The target was RidA, an enamine deaminase from an unclassified member of the Deltaproteobacteria. Its site combined a helical surface, bearing both hydrophobic and charged side chains, with a loop near the N-terminus.

Target sequence: MRKSIGKVYHAGGRMPWGEGAVARGTFVFLSGTTGRDPETDLCPPSMGEQTLMCWDRIKESLEKVGTSCKNIVQRVTYVTDMDEWFSHGLLFQNRWMAKNCPELLDDEPGSALIGVTRLALREMKVEIMVVAVIPE

Starting minibinder, 89 residues: GLDVKILKAKESEDGRRGHFEVEVKDDDNRVILYVIIYSNGNFIIQMLKIEDLNGDDDDDELNKFLEKIAAERYKIVEKILELRRRRRR

In silico complex, binder last:
Amino acid sequence: MRKSIGKVYHAGGRMPWGEGAVARGTFVFLSGTTGRDPETDLCPPSMGEQTLMCWDRIKESLEKVGTSCKNIVQRVTYVTDMDEWFSHGLLFQNRWMAKNCPELLDDEPGSALIGVTRLALREMKVEIMVVAVIPE
Amino acid sequence: GLDVKILKAKESEDGRRGHFEVEVKDDDNRVILYVIIYSNGNFIIQMLKIEDLNGDDDDDELNKFLEKIAAERYKIVEKILELRRRRRR
């Protein structure tokens, strides 16, 4: 079982994140995933492209253990430039989700968004860490 | 260029934010954006849905369009604010 707690509102306006999720089952804790392409060992130049790579890699990792992105219960996003995230990275994330997992847009997990000075390599702009469930 | 049209607009209860549902399109592409614009000038752009005017879901074309939206983000926000001021008068 996996269920979103619900939408978040501030001063009557809907926020682009959910309050959290409740789940029962086997939990999957992924390492943080960056936009580095595992075949080339390079990051695409834009934050949006790195975000697409993060989500493709997360999807693949979850599928290896018999679950999928719709069963994500918590997500932490680390970015090196918060303004670039809100005008570029988030746009590409939502495009990825609309195509590949619309449940993440409508039945949101818990989440946090955190700005950092840098990630492990200087070209890295985004890193995403998720917890998912294999529901019972 | 990009054509911007406000579909819905709502002000937060404290008056510090505008919430806008906007259509942004060019000759080949159309998206509906959800945009939050703060009184201090900060903004958040989130895509609500994709509407392909040609009926194709071409990932490369869409990604180029989204890159164009990101590159022109300040112009899009200025257009939203200008359109909002005209409607208030």
């Amino acid at each position: 079982m996996r269920k979103s707690i619900g939408k978040v509102y501030h001063a009557g306006g809907r926020m682009p994140w959910g309050e959290g999720a409740v789940a029962r089952g086997t939990f999957v804790f992924l390492s943080g995933t960056t936009g580095r392409d595992p075949e080339t060992d390079l990051c695409p130049p834009s934050m949006g492209e790195q975000t697409l790579m993060c989500w493709d890699r997360i999807k693949e990792s979850l599928e290896k253990v018999g679950t999928s992105c719709k069963n994500i219960v918590q997500r932490v996003t680390y970015v090196t430039d918060m303004d670039e995230w809100f005008s570029h990275g988030l746009l590409f994330q939502n495009r990825w989700m609309a195509k590949n997992c619309p449940e993440l847009l409508d039945d949101e997990p818990g989440s946090a968004l955190i700005g950092v000075t840098r990630l492990a390599l200087r070209e890295m702009k985004v890193e995403i860490m998720v917890v998912a469930v294999i529901p019972e | 260029g990009l054509d911007v049209k406000i579909l819905k607009a709502k002000e937060s209860e404290d008056g510090r934010r505008g919430h806008f549902e906007v259509e942004v399109k060019d000759d080949d592409n159309r998206v509906i954006l959800y945009v939050i614009i703060y009184s201090n000038g900060n903004f958040i752009i989130q895509m609500l849905k994709i509407e392909d005017l040609n009926g194709d879901d071409d990932d490369d074309e869409l990604n180029k369009f989204l890159e164009k939206i990101a590159a022109e983000r300040y112009k899009i926000v200025e257009k939203i604010l200008e359109l909002r001021r005209r409607r208030r008068r």

All structures were computed, and the effect of each replacement was inferred from the predicted interface rather than measured.

The first variant, E13G/L66Q, changed the binder's Glu13, which lay against target Ala11 and Gly12, and its helical Leu66, which rested on target Leu91, Phe92 and Arg95. The prediction was a large impairment. No reliable pose emerged, though a polar amide would plausibly suit that greasy patch poorly, and glycine might loosen the loop.

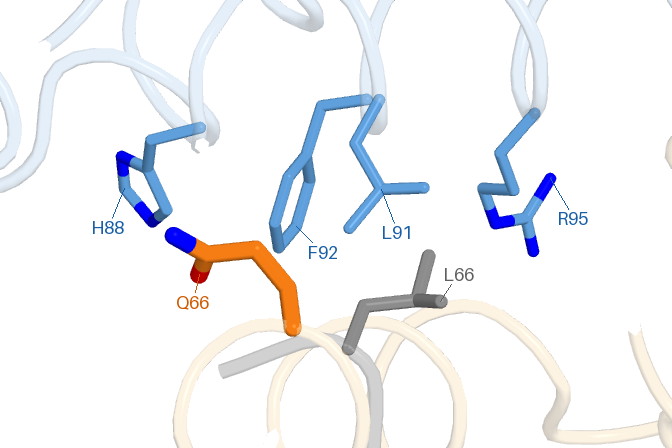
L66Q laid onto the earlier design's pose, with the old side chain gray, the new one orange, and target His88, Leu91, Phe92 and Arg95 blue. In every panel, a dashed line is a polar contact in that particular model; some don't hold up in repeat predictions, and the text doesn't count them.

E13M/Y34F revisited Glu13, whose backbone hydrogen-bonded to target Ala11, and changed binder Tyr34, which grazed target Arg14. Put simply, this binder was predicted to stick less tightly. Met13 kept the backbone bond but lost target Gly12, while Phe34 remained marginal; either the lost packing or the missing hydroxyl could have been responsible.

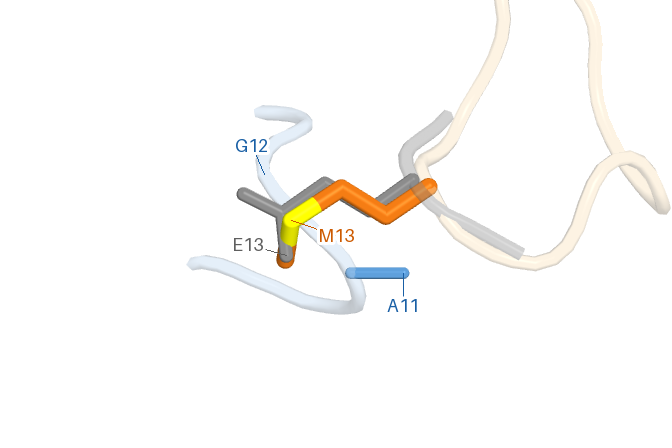
E13M beside target Ala11 and Gly12.

E13K/N42K/I45L/N63D altered Glu13 along with Asn42, which had no steady partner; Ile45, in strand 4, which paired backbones with target Phe86 and touched Ser87; and Asn63, which met target Phe92 and Arg95. Computationally, this variant bound more favorably and became the running best. Lys13 kept the loop contacts, Lys42 and Asp63 formed salt bridges to target Asp83 and Arg95 respectively, and Leu45 additionally reached target Leu91. Charge pairing and fuller packing were both plausible contributors.

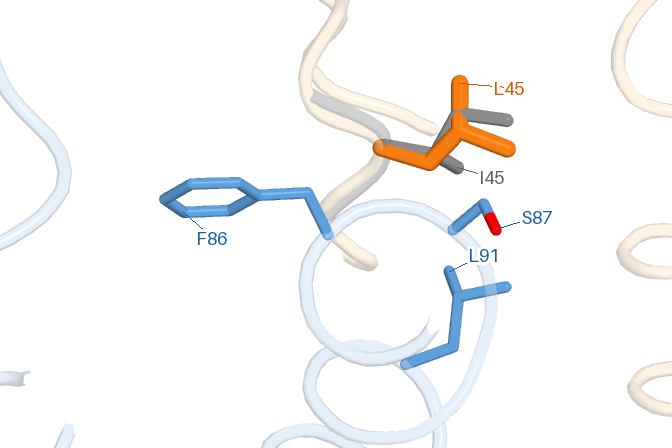
I45L beside target Phe86, Ser87 and Leu91.

L45I reverted only the leucine lying against target Ser87 and Leu91. Predicted binding was diminished. Isoleucine kept the same partners here, so the contacts offered no explanation, but leucine's shape, branching farther from the backbone, may have fitted better.

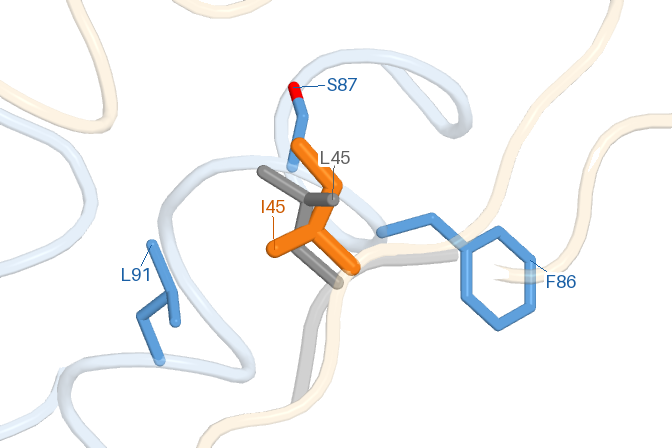
L45I beside target Phe86, Ser87 and Leu91.

R17K/L66Q replaced binder Arg17, hydrogen-bonded to the backbone of target His10, and Leu66, then against target Phe92 and Arg95. In the model, the pair left the binder far worse at binding. It could not be placed with confidence, and suspicion fell on L66Q, shared with the first variant, although it was never tested alone.

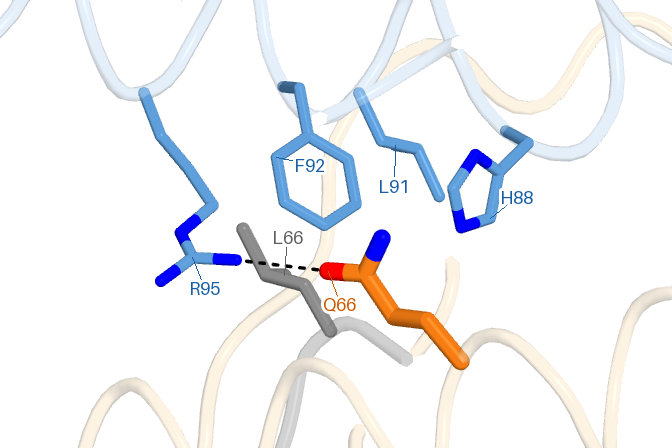
L66Q near target His88, Leu91, Phe92 and Arg95.

I6L changed a residue in strand 1 with no steady target contact. It improved predicted binding and was carried forward. Leu6 also stayed off the interface, while binder Leu66 regained target Leu91, and binder Asp59 and Leu62 lost packing against target Arg95. An indirect adjustment of the fold was possible, but the contacts did not settle it.

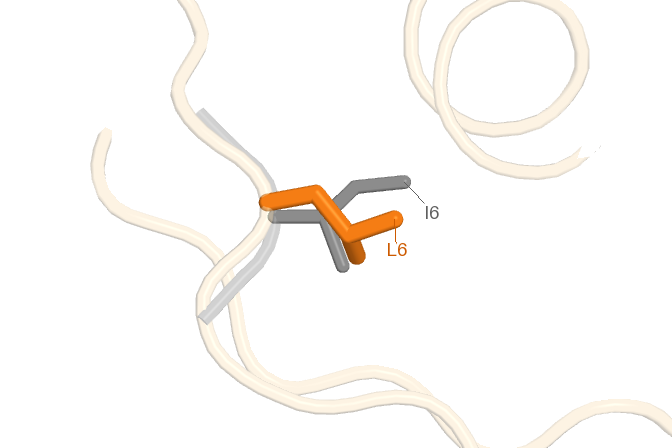
I6L, with no target residue close enough to draw.

D14E/Y34W/L45Y/Q46R enlarged four binder residues: Asp14 beside target Ala11, Tyr34 now bonded to the backbone of target Arg14, Leu45 against target Ser87 and Leu91, and Gln46 against target Pro16 and Leu90. A severe impairment was predicted, with no dependable pose. Crowding along strand 4 was a reasonable guess, though no single replacement could be blamed.

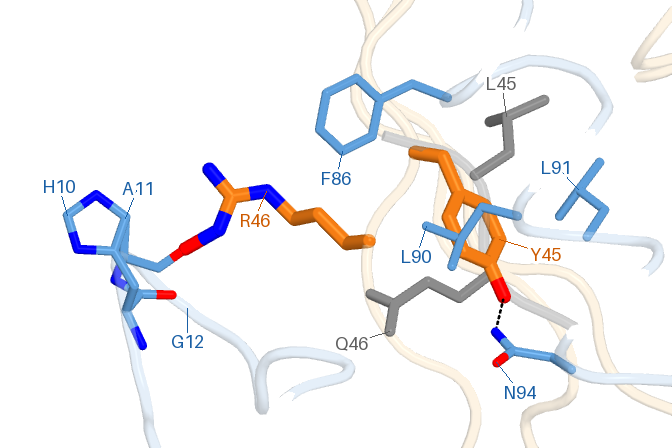
L45Y and Q46R with target His10, Ala11, Gly12, Phe86, Leu90, Leu91 and Asn94.

L66M exchanged the leucine on target Leu91, Phe92 and Arg95 for another hydrophobic residue. The binder was predicted to hold on much less tightly. Met66 kept those partners, but binder Leu45 lost its backbone bond to target Phe86 and its contact with Ser87. The longer side chain may have shifted the binder enough to disturb the strand pairing.

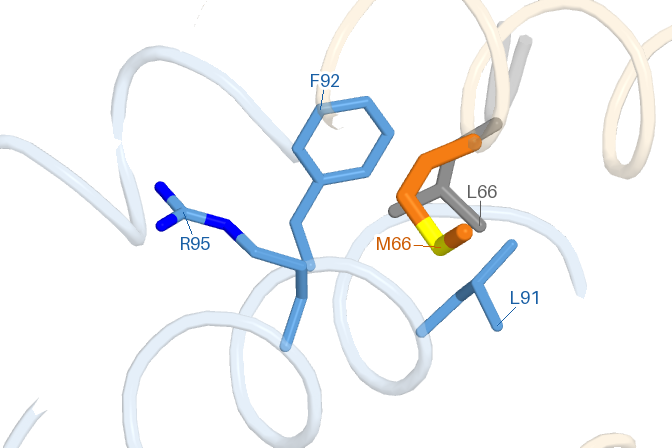
L66M against target Leu91, Phe92 and Arg95.

D52A removed a carboxylate in strand 4 that had no steady target partner. The computed binding compared favorably with the running best, and the replacement was kept. Ala52 made no contact either, but binder Ile50 and Leu62 settled against target Arg95, while binder Arg73 lost a hydrogen bond to target Ser87. Any benefit was presumably indirect.

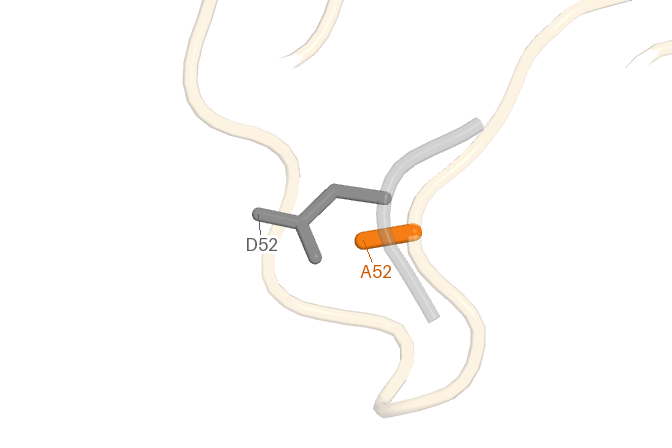
D52A, with no target residue within drawing range.

H19F/R73S changed binder His19, lying on target Gly13, and Arg73, lying on target Ser87. Predicted binding was enhanced, and both were carried forward. Phe19 stayed on the glycine, Ser73 only brushed target Ser87, and binder Phe43 now met that serine, although binder Arg17 let go of target His10. A phenyl ring may have covered the exposed glycine better, or the shorter serine may have made room.

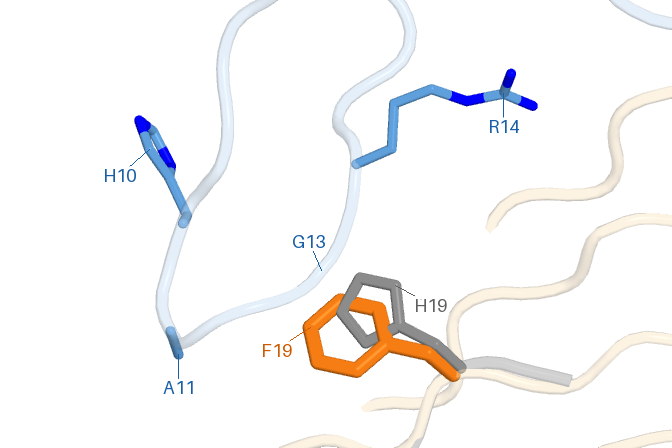
H19F beside target His10, Ala11, Gly13 and Arg14.

K42S removed the lysine that formed a salt bridge with target Asp83. The modelled binder appeared no better or worse, and Lys42 stayed. Ser42 had no lasting contact, suggesting that the bridge contributed little, as is common for ion pairs exposed to water.

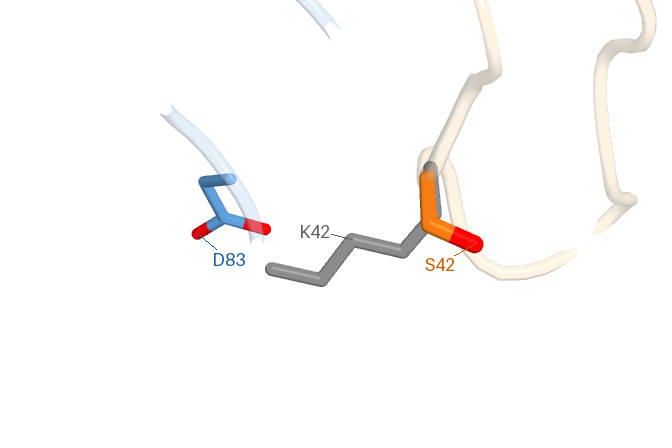
K42S near target Asp83.

A70M enlarged a helical alanine that sat against target His88. It greatly weakened predicted binding. Met70 also reached target Leu91 and Phe92, but binder Leu45, Gln46 and Glu67 lost contacts with target Ser87, Leu90 and Ser46 respectively. The added bulk probably wedged the surfaces apart.

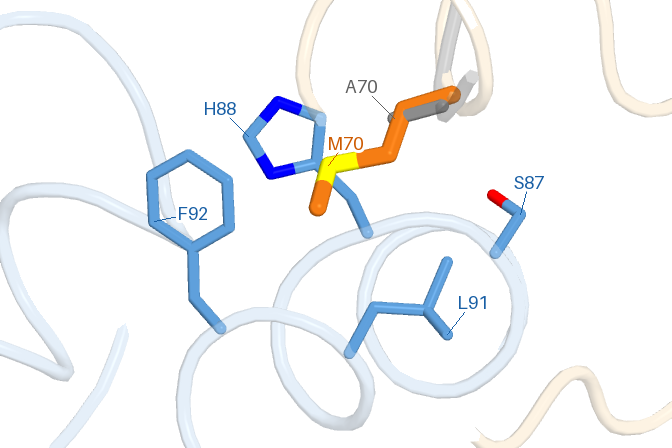
A70M among target Ser87, His88, Leu91 and Phe92.

S12A altered a loop serine that only skimmed target Ala11. The prediction was a probable wash, and the running best stood. Ala12 was just as peripheral, so the hydroxyl seemed dispensable.

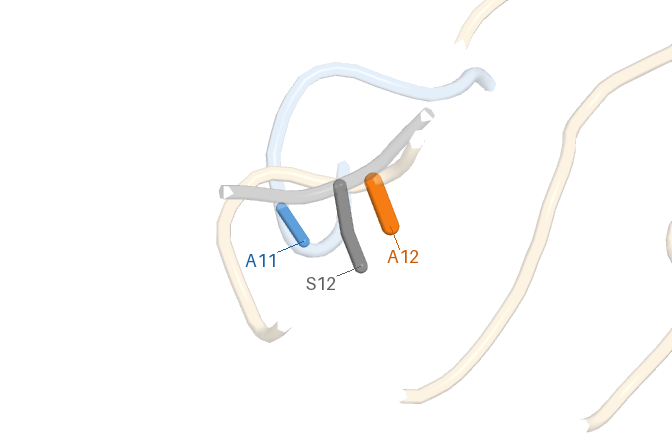
S12A near target Ala11.

I50D/A70N put polar groups in place of binder Ile50, on target Arg95, and Ala70, on target His88. This binder was expected to stick far less tightly. Asp50 lost the arginine and binder Gln46 lost target Pro16, even as Asn70 hydrogen-bonded to target Ser87 and binder Lys49 paired with target Asp106. The new polar contacts apparently could not offset lost packing or extra bulk at position 70.

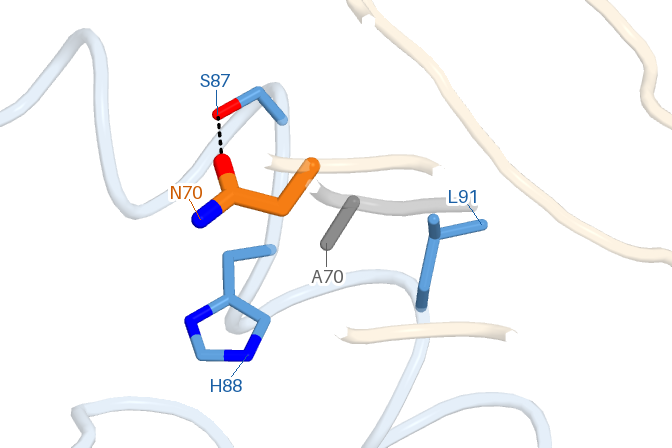
A70N beside target Ser87, His88 and Leu91.

F19Y/K42R/Q46N/L62M changed binder Phe19 on target Gly13, Lys42 on target Asp83, Gln46 on target Pro16 and Leu90, and Leu62 on target Arg95. Computationally, it bound less favorably than the running best. Tyr19 and Asn46 gained hydrogen bonds to the target's His10 backbone and Asn94 respectively, but Arg42 and Met62 disengaged. Binder Ile50 and Leu66 also lost packing, which may have helped outweigh the new bonds.

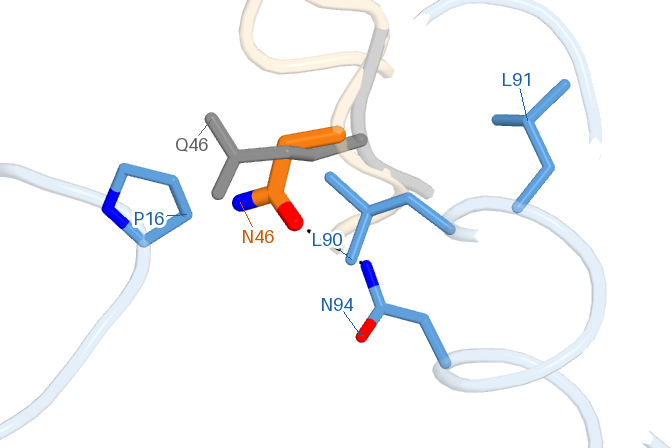
Q46N among target Pro16, Leu90, Leu91 and Asn94.

F19H/Y38F/K42N/L45I replaced the same Phe19 and Lys42, together with Tyr38, which grazed target Met15, and Leu45, paired with target Phe86. Predicted binding was sharply diminished, and no trustworthy pose remained. L45I had been unfavorable alone and probably contributed, but the other effects could not be separated.

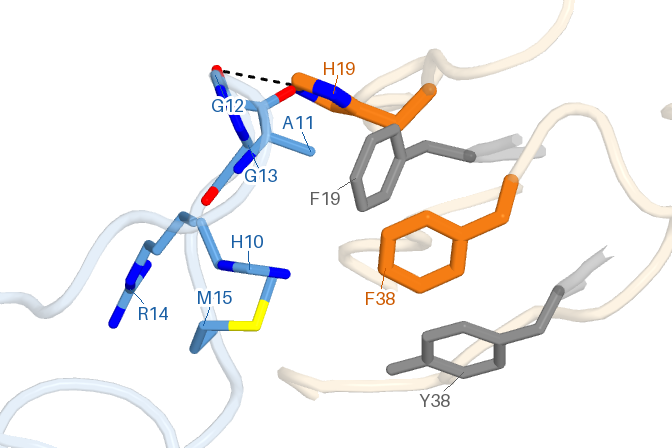
F19H and Y38F beside the target loop from His10 to Met15.

D63N neutralized the aspartate that formed a salt bridge with target Arg95. In the model, binding was neither better nor worse, so Asp63 remained. Asn63 hydrogen-bonded to the same arginine and touched target Phe92, apparently an adequate substitute for the charge.

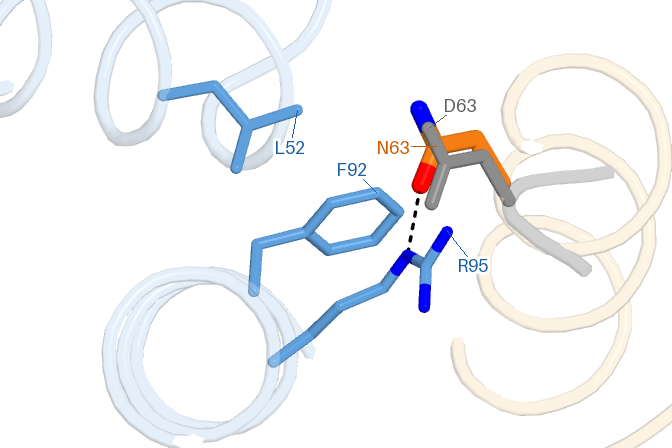
D63N near target Leu52, Phe92 and Arg95.

L62I/L66S changed two leucines of the binder's helix, both on target Arg95, with Leu66 also on target Leu91 and Phe92. It weakened computed binding substantially. Ile62 retained its contact, whereas Ser66 held only target Phe92. Stripping hydrophobic cover from that patch was the likelier cause, though the two replacements were not separated.

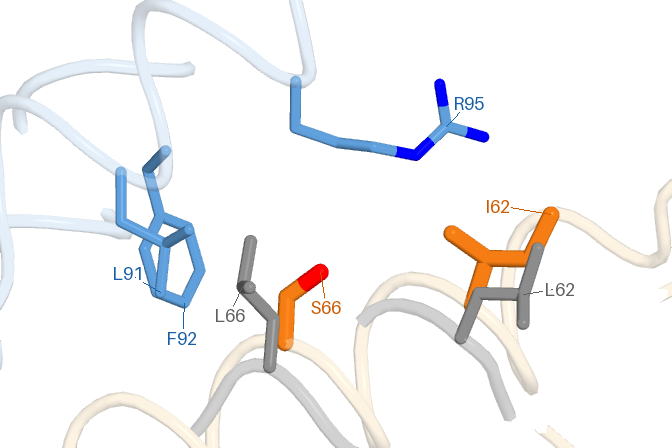
L66S and L62I against target Leu91, Phe92 and Arg95.

R17Q replaced an arginine that by then only brushed target His10, Ala11 and Met15. Little change was predicted, and it was not adopted. Gln17 remained loosely beside the first two, consistent with a position that had become peripheral.

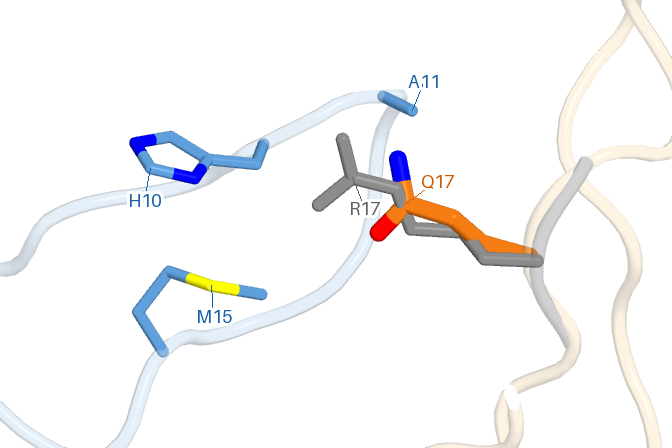
R17Q near target His10, Ala11 and Met15.

The best design overall carried I6L/E13K/H19F/N42K/I45L/D52A/N63D/R73S. Its interface was modelled with confidence, and it was predicted to bind far better than the starting design.

Final sequence: GLDVKLLKAKESKDGRRGFFEVEVKDDDNRVILYVIIYSNGKFILQMLKIEALNGDDDDDELDKFLEKIAAESYKIVEKILELRRRRRR

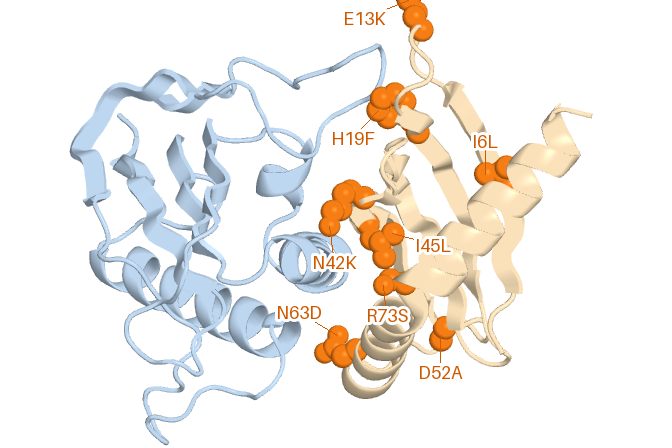
The final complex, with the target pale blue, the binder pale orange, and side chains differing from the start as orange spheres.

Taken together, the predictions favored a binder whose strand 4 and helix fitted closely against the target from Phe86 to Arg95. They preferred leucine at binder position 45, pairing backbones with target Phe86 and touching Leu91; leucine at 66, covering target Leu91, Phe92 and Arg95; and a small alanine at 70, against target His88. Around that center, binder Gln46 met target Pro16 and Leu90, binder Ile50 and Leu62 flanked target Arg95, and binder Phe19 and Tyr34 lay along the target's N-terminal loop, although none of these was tested alone.

The salt bridges tested singly mattered less: position 63 accepted aspartate or asparagine, and position 42 could give up its lysine. The predictions argued against isoleucine at 45, methionine or probably any polar residue at 66, and added bulk at 70. Variants that gained hydrogen bonds while giving up close packing also fared worse in the model.